The starting design is a nanobody modelled against an SCP2 domain-containing protein from Alphaproteobacteria. Residues are numbered sequentially along each chain, not by an antibody scheme.

Starting nanobody: EVQLVESGGGLVQAGGSLRLSCVASGIGPLSRPVAWYRQPPGNERDWVATILKSLIAYADSVKGRFTVSRDNAKNTLYLQMNSLEPEDTATYYCWDRYRMIWGQGTLVTVSS

Target: MGDAHAHAGAAAFEGRMDISGSGFWDLLVAAAADDADLCGKAAHARACAFAVRIDDAQHLLEFHRGVLARLEGKDLTGIRFSISGPRSEWEKVITGAIPYARAINVFHGRLRVEGDALSVLWMTPALWQLWRVSARLVGGIGHG

Co-folded model of the target and the binder:
């Protein structure tokens, strides 16, 4: 079998994004702003900033008044938690190949969540929707 | 039946410019998001840029050199490529995410 391009089934999306790159996170932030369900789940009275770490790359993000944004600069004093792990595990979450909950499971997952536990718990519905948004962008076969 | 057709590819010297077009033919407009990808010889299709409802996002390797624009009346997505380098040599595809279709591709060759 030499023709992966000959099959256009449900897993047929053959594009690649560099999810460690700043451009991908710009894309995801913009797509999140266009997703009303995410905006509703993230509508909080206070801002919640967090870090996404993919191998050696770091992306600082903040939900504020239902809007996801990139944090500019390098001020880490407001970061409430981080989600860290290898690119291979992040690719599975971002494409929708595995649920986020599986990826952060301490027995089976390869993503580690560190920081303020209450912030993590409170942000969980928004984070789950964020990864659904990413899956729709990159062509994963998500459930929504 | 909707098809995507890319055009505008060709041979260009390093430092040069090209403008690619992606036209949707058939029923219905180009959906959102719509993206440009490129496939260098012997490699996977790499993301270049995506136009969303409110913003356009670019891969790090092309920021500042490539610009996406859209003409809704002509149902056409454009990719303006400036300051081309040999590493930009690839077949360029547009991708309609909603319809899950690729265009046929247009070859860009950048010579040193």
């Amino acid at each position: 079998m030499g023709d992966a391009h000959a099959h256009a089934g449900a897993a047929a999306f053959e594009g690649r994004m560099d999810i460690s790159g700043s451009g991908f996170w710009d894309l995801l932030v913009a797509a999140a702003a266009d997703d009303a369900d995410l905006c509703g789940k993230a509508a909080h009275a206070r801002a919640c900033a967090f870090a996404v770490r993919i191998d050696d790359a770091q992306h600082l993000l903040e939900f504020h008044r239902g809007v996801l944004a990139r944090l500019e600069g390098k001020d880490l004093t407001g970061i409430r938690f981080s989600i860290s792990g290898p690119r291979s595990e992040w690719e599975k979450v971002i494409t929708g190949a595995i649920p986020y909950a599986r990826a952060i499971n301490v027995f089976h997952g390869r993503l580690r969540v560190e920081g303020d536990a209450l912030s993590v718990l409170w942000m969980t519905p928004a984070l789950w929707q964020l990864w659904r948004v990413s899956a729709r962008l990159v062509g994963g076969i998500g459930h929504g | 039946e909707v098809q995507l057709v890319e055009s505008g590819g060709g041979l260009v010297q390093a430092g040069g410019s090209l403008r690619l077009s992606c036209v949707a033919s058939g029923i219905g407009p180009l959906s959102r998001p719509v993206a440009w990808y490129r496939q260098p010889p012997g490699n996977e299709r790499d993301w270049v840029a995506t136009i969303l409802k409110s913003l356009i996002a670019y891969a790090d390797s092309v920021k500042g050199r490539f610009t996406v624009s859209r003409d809704n009346a002509k149902n056409t997505l454009y990719l303006q490529m400036n300051s081309l380098e040999p590493e930009d040599t690839a077949t360029y595809y547009c991708w309609d995410r909603y319809r899950m279709i690729w265009g046929q591709g247009t070859l860009v060759t950048v010579s040193s």

All structures and outcomes here come from computational modelling of the interface, and none was measured.

The nanobody leans heavily on its framework. Its Trp47 lies against target Met17, Gly23, Phe24 and Leu27, while its Tyr37, Trp95 and Trp102 gather around target Phe13. Salt bridges join binder Glu44 and Asp46 to target Arg16, and binder Lys63 to target Asp26. CDR2 follows the target's helical stretch from Asp26 to Asp34, and Arg97 of CDR3 reaches target Arg136.

What happens when the nanobody takes Thr50Asn, Tyr58Thr and Trp95Phe? Predicted binding is much weaker. Thr50 originally rests on target Leu27 and Trp95 on target Phe13, while Tyr58 only grazes target Gly23. The variant cannot be placed reliably. A more polar residue beside the leucine, or a smaller ring beside the phenylalanine, could be responsible.

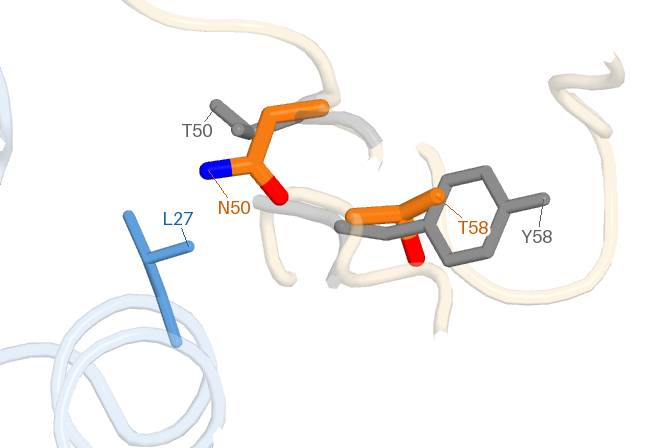
Thr50Asn and Tyr58Thr are overlaid on the earlier pose near target Leu27, with old side chains gray, new ones orange and target residues blue. Dashes in these pictures mark polar contacts in a single prediction; only those that persist from model to model count as bonds in the text.

How do Pro33Leu and Leu55Pro fare? The pair ranks worse than the starting design. Pro33 has no lasting contact to lose, but Leu55 covers target Ala30. Proline there may restrict CDR2 and remove that packing, although the variant's position is too uncertain to tell.

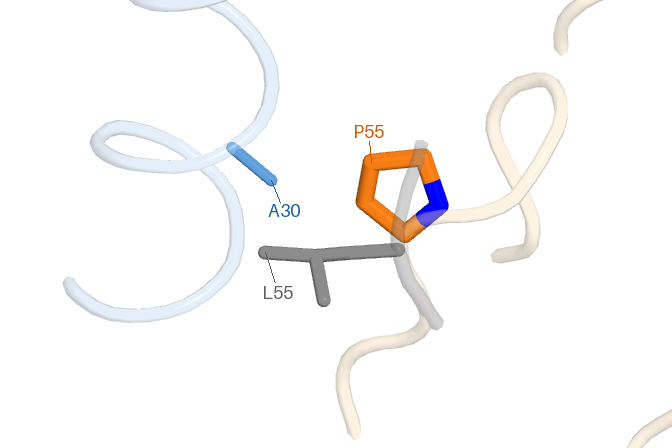
Leu55Pro is shown with target Ala30.

What follows from Leu52Lys, Ser54Tyr and Leu55Ser in CDR2? They are expected to reduce affinity sharply. The original leucines cover target Leu27, Ala30 and Ala31, and Ser54 hydrogen-bonds to target Asp34. No dependable arrangement emerges for the variant, plausibly because charged and polar side chains now face a nonpolar helix surface.

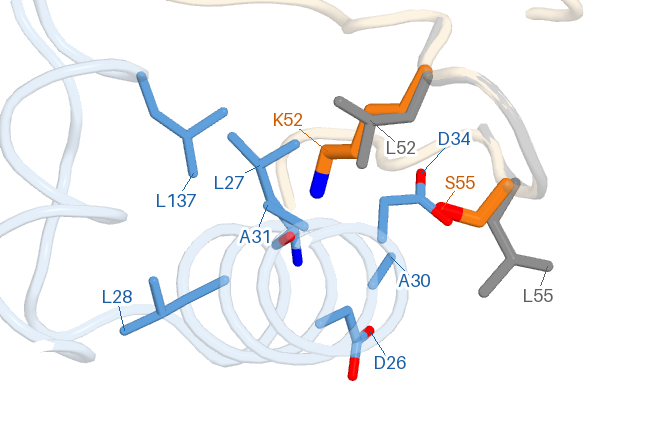
Leu52Lys and Leu55Ser are overlaid on the earlier pose beside target Leu27, Ala30, Ala31 and Asp34.

And Ser54Ile with Trp95Leu? This variant is expected to be a weaker binder. Isoleucine cannot make the serine's hydrogen bond to target Asp34, and binder Lys53 also leaves that residue. Leucine loses the tryptophan's packing against target Phe13. New hydrogen bonds from binder Arg97 to the backbone of target Leu137 and Gly139 apparently do not compensate.

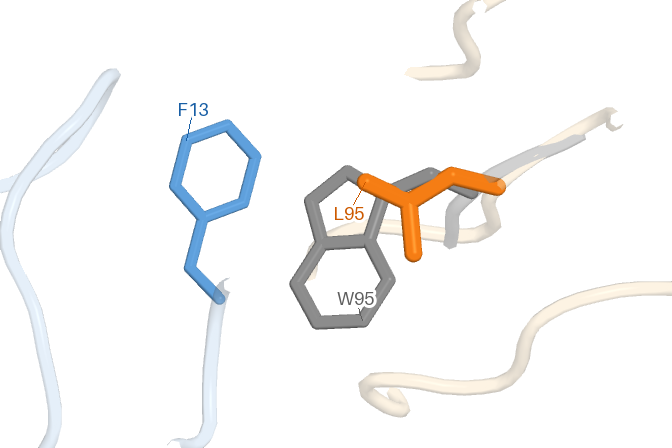
Trp95Leu is shown with target Phe13.

What do Arg97Tyr and Met100Gly do in CDR3? They are expected to enhance affinity, and both enter the running best. Where arginine engages target Arg136, tyrosine lies against target Leu137 and forms a backbone-to-backbone hydrogen bond with target Gly142. Met100 has no steady partner, and glycine only brushes target Gly9, Ala10 and Gly140. The ring may position the loop while glycine gives it room, but their contributions are not separated here.

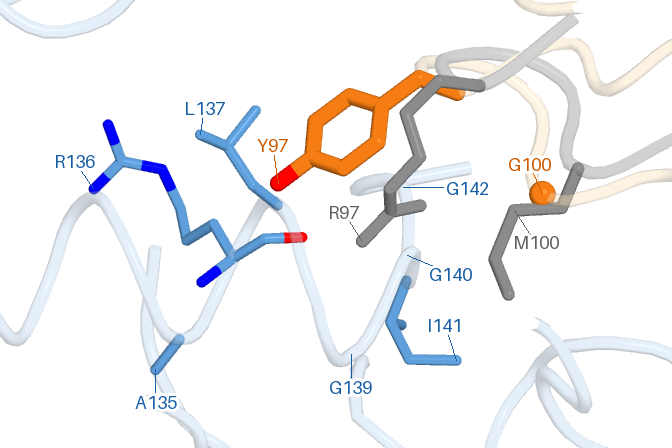
Arg97Tyr and Met100Gly are shown with target Arg136, Leu137, Gly140 and Gly142.

How does this design respond to Ala57Tyr, Tyr58Asp and Tyr97Asn? It ranks far worse, and its placement becomes unreliable. Ala57 sits against target Asp26 and Leu27, where tyrosine may be too bulky. Aspartate at binder position 58 could repel target Asp26, and asparagine removes the ring that meets target Leu137.

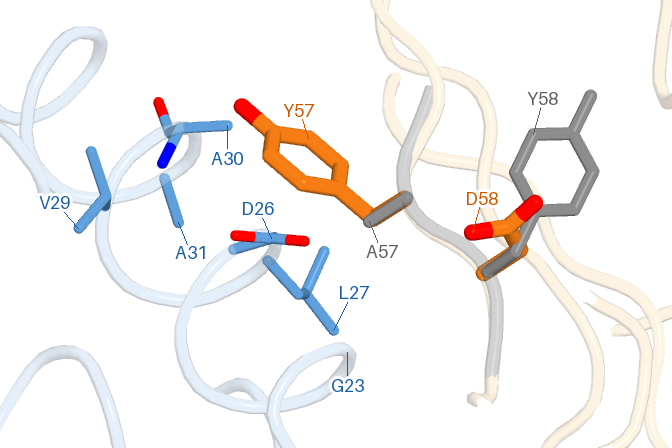
Ala57Tyr and Tyr58Asp are overlaid on the earlier pose near target Gly23, Asp26 and Leu27.

What comes of Arg32Asn and Pro33Phe in CDR1? Predicted binding is much stronger, and the pair is carried forward. Neither original residue holds the target, nor does Asn32, but Phe33 reaches target Leu137 and Gly142. Binder Tyr98 also gains target His143, while binder Leu52 leaves target Leu27. The new ring probably helps CDR3 hold the target's C-terminal tail, though an indirect effect of Asn32 remains possible.

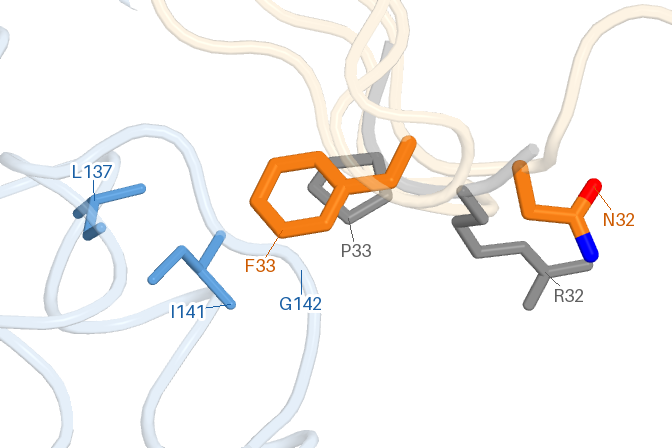
Pro33Phe and Arg32Asn are shown with target Leu137, Ile141 and Gly142.

Where do Leu52Ile and Tyr98Met lead? The combination is predicted to be strongly deleterious. Isoleucine stays on the helix, keeping target Ala31 and trading Ala30 for Leu27. Methionine, however, loses the tyrosine's contacts with target Gly142 and His143, which suggests that the tail prefers a flat ring to a flexible chain.

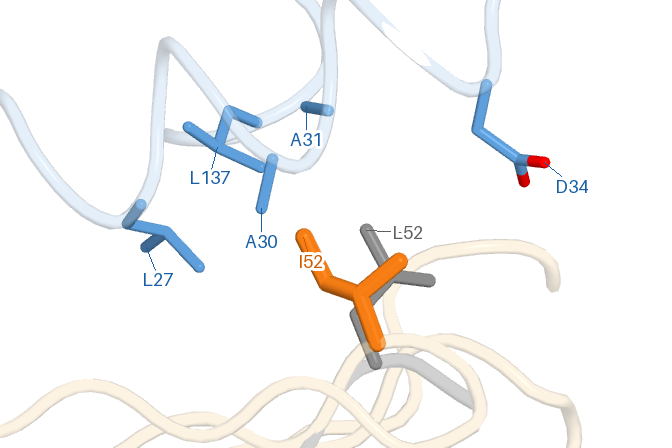
Leu52Ile is shown with target Leu27, Ala30 and Ala31.

What about Phe33Gly with Tyr58Thr? This is expected to be a much weaker binder. Glycine has no side chain to lay against target Leu137 and Gly142, and threonine loses a faint touch on target Gly23. The nanobody shifts, and its framework loses contacts too, including Tyr37 with target Phe13. The missing phenyl ring is the likelier cause.

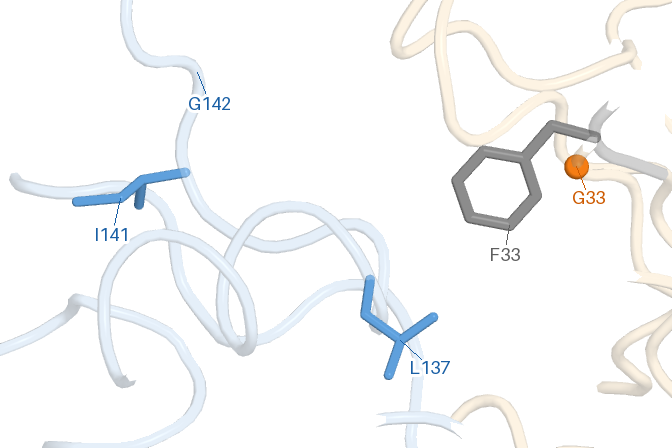
Phe33Gly is shown with target Leu137, Ile141 and Gly142.

How does a round of Leu55Ile, Tyr58Leu and Tyr98Ile turn out? It ranks far below the running best. Position 55 still meets target Ala30, and position 58 still skims target Gly23. Ile98, though, lets go of target Gly142 and His143, and binder Phe33, Trp95 and Tyr97 all lose tail contacts as well. These aromatics seem to support one another.

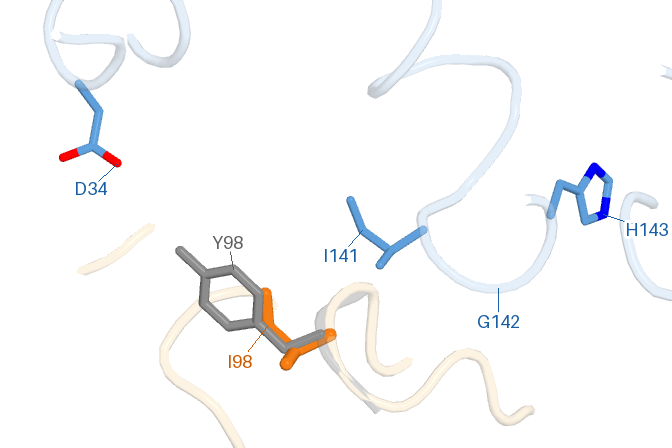
Tyr98Ile is shown with target Asp34, Ile141, Gly142 and His143.

What if Leu55Tyr accompanies Tyr97Arg? Predicted affinity falls steeply. Tyr55 keeps the contact with target Ala30. Tyr97 by now lies on target Gly140 and Ile141 and bonds to Gly142, whereas arginine returns to the backbone of target Arg136. Binder Phe33 also loses target Gly142. Even a backbone hydrogen bond can evidently depend on the side chains around it.

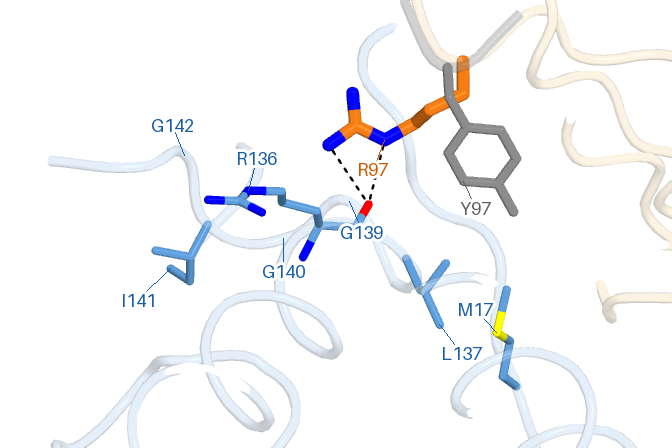
Tyr97Arg is shown with target Arg136, Gly140, Ile141 and Gly142.

What is the effect of Phe33Ala and Tyr58Lys? They are expected to reduce affinity greatly. The nanobody sits differently, with Ala33 touching target Ile141 in place of Leu137 and Gly142. Lys58 only grazes target Asp26, without a salt bridge. A methyl group appears too small to stand in for the ring.

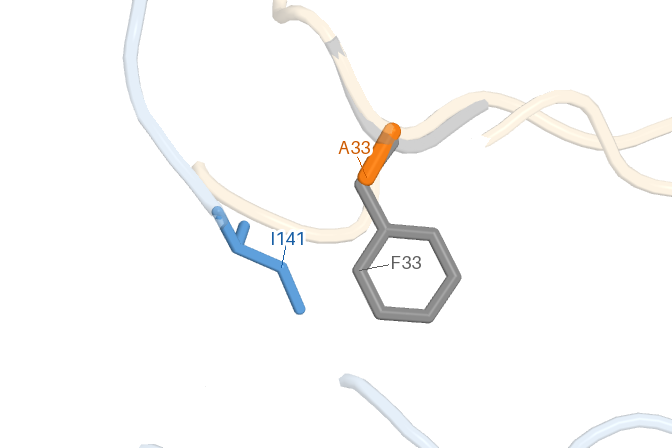
Phe33Ala is shown near target Ile141, with the old binder overlaid on the new pose.

How do Val34Ala, Ser54Gly and Leu55Lys compare with the running best? Together they are predicted to be beneficial, and all are kept. Binder positions 34 and 54 have no steady contact just before or after this round, and lysine meets target Ala30 as leucine does, presumably through its hydrocarbon stem. The contacts do not explain the gain.

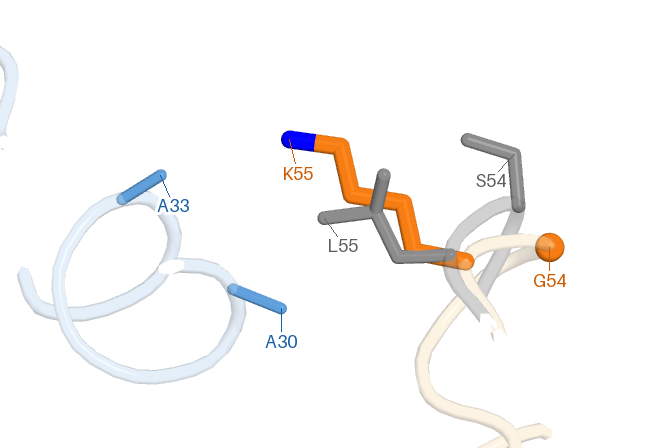
Leu55Lys and Ser54Gly are shown with target Ala30 and Ala33.

What happens with Phe33Leu, Ala57Met and Tyr97His? Predicted binding is far weaker, and no trustworthy complex results. The changes shrink the side chains that meet target Leu137, Gly140 and Gly142, and lengthen the one against target Asp26 and Leu27. Lost packing, crowding or both could be at work.

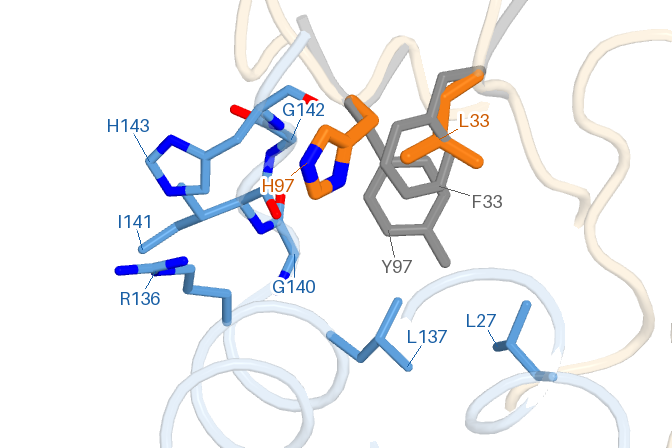
Tyr97His and Phe33Leu are overlaid on the earlier pose near target Leu137, Gly140 and Gly142.

And Leu52Met with Ala57Gly? The variant ranks much worse. Methionine adds target Ala30 to the existing contact with Ala31, but glycine gives up the alanine's packing on target Asp26 and scarcely reaches Leu27. Binder Phe33 and Tyr98 also lose target Gly142. The alanine methyl may help seat the whole nanobody, though methionine could also be disturbing the fit.

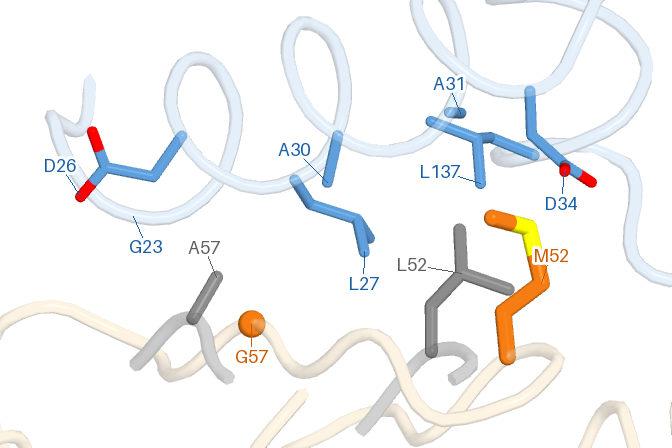
Leu52Met and Ala57Gly are shown with target Asp26, Leu27, Ala30 and Ala31.

What do Lys53Ser, Tyr97Gln and Tyr98Leu bring? The result is expected to be a weaker binder. Serine replaces a salt bridge to target Asp34 with a hydrogen bond. Gln97 keeps target Gly140 but bonds to the backbone of Arg136 instead of Gly142, and Leu98 retains only target His143. Binder Phe33 and Trp95 lose tail contacts too, so both helix and tail seem more loosely held.

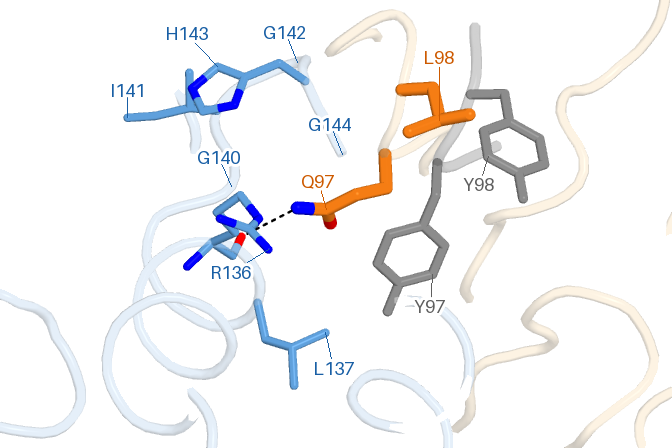
Tyr97Gln and Tyr98Leu are shown with target Arg136, Gly140, Gly142 and His143.

How do Thr50Lys, Tyr58Asn and Tyr97Gln fare? They are predicted to be highly deleterious, and the binding geometry is left uncertain. Lysine puts a long, charged chain where threonine meets target Leu27, a likely mismatch. The tyrosines near target Gly23 and Gly140 disappear as well, so the cause cannot be singled out.

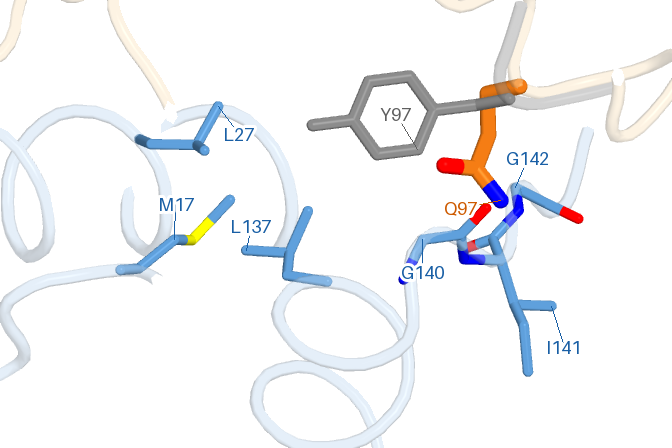
Tyr97Gln is overlaid on the earlier pose near target Leu137, Gly140, Ile141 and Gly142.

What results from Lys53Tyr and Trp95Glu? Expected affinity drops sharply, and the variant has no reliable placement. Tyrosine cannot keep the salt bridge to target Asp34. Trp95 covers target Phe13 and Gly140 and hydrogen-bonds to the latter's backbone, and glutamate offers neither a broad nonpolar face nor a side-chain donor.

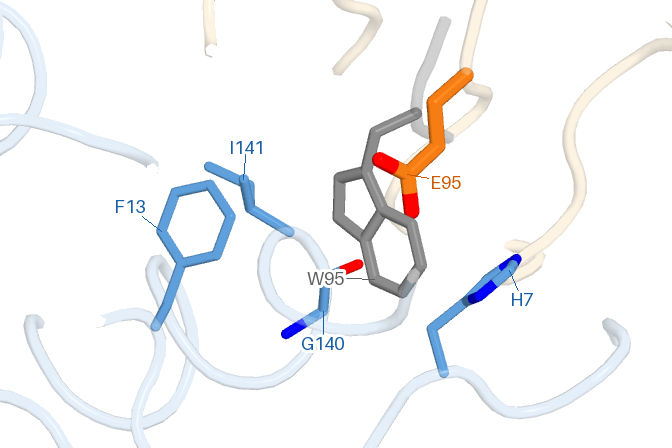
Trp95Glu is shown with target His7, Phe13, Gly140 and Ile141.

The best design overall carries Arg32Asn, Pro33Phe, Val34Ala, Ser54Gly, Leu55Lys, Arg97Tyr and Met100Gly. It ranks far better than the start, and its interface is predicted with confidence.

Final nanobody: EVQLVESGGGLVQAGGSLRLSCVASGIGPLSNFAAWYRQPPGNERDWVATILKGKIAYADSVKGRFTVSRDNAKNTLYLQMNSLEPEDTATYYCWDYYRGIWGQGTLVTVSS

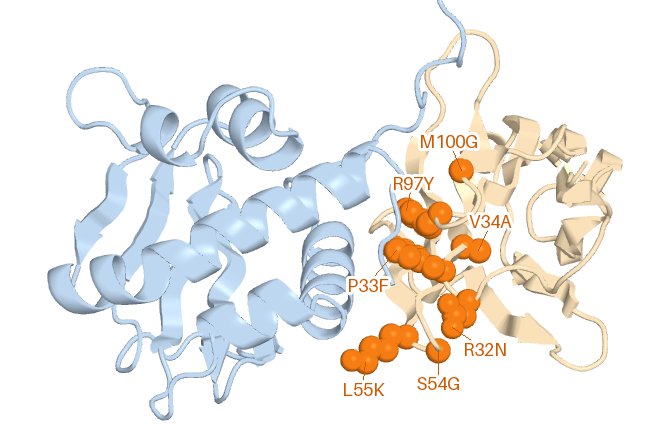
The whole final complex is shown with the target pale blue, the binder pale orange and the side chains that differ from the start as orange spheres.

The predictions favor a binder that holds the target's Leu137 and C-terminal tail with aromatic side chains: Phe33, Tyr97, Tyr98 and Trp95, which also covers target Phe13. Flat rings plausibly suit the exposed backbone around target Gly140 and Gly142. The framework contacts, never varied here, supply the base, with binder Tyr37 and Trp102 on target Phe13, binder Trp47 against target Met17, Phe24 and Leu27, and complementary charges at target Glu14, Arg16 and Asp26.

Along the helix, the predictions favor compact Thr50 and Ala57 against target Leu27, nonpolar Leu52 against target Ala31, and positive Lys53 beside target Asp34. Binder position 55 keeps its contact with several different side chains. Since the changes always come in groups, the cautions are inferences: avoid shrinking or charging the aromatic cluster, placing polar or charged substitutes at binder positions 50 and 52, and either enlarging or removing the methyl of Ala57.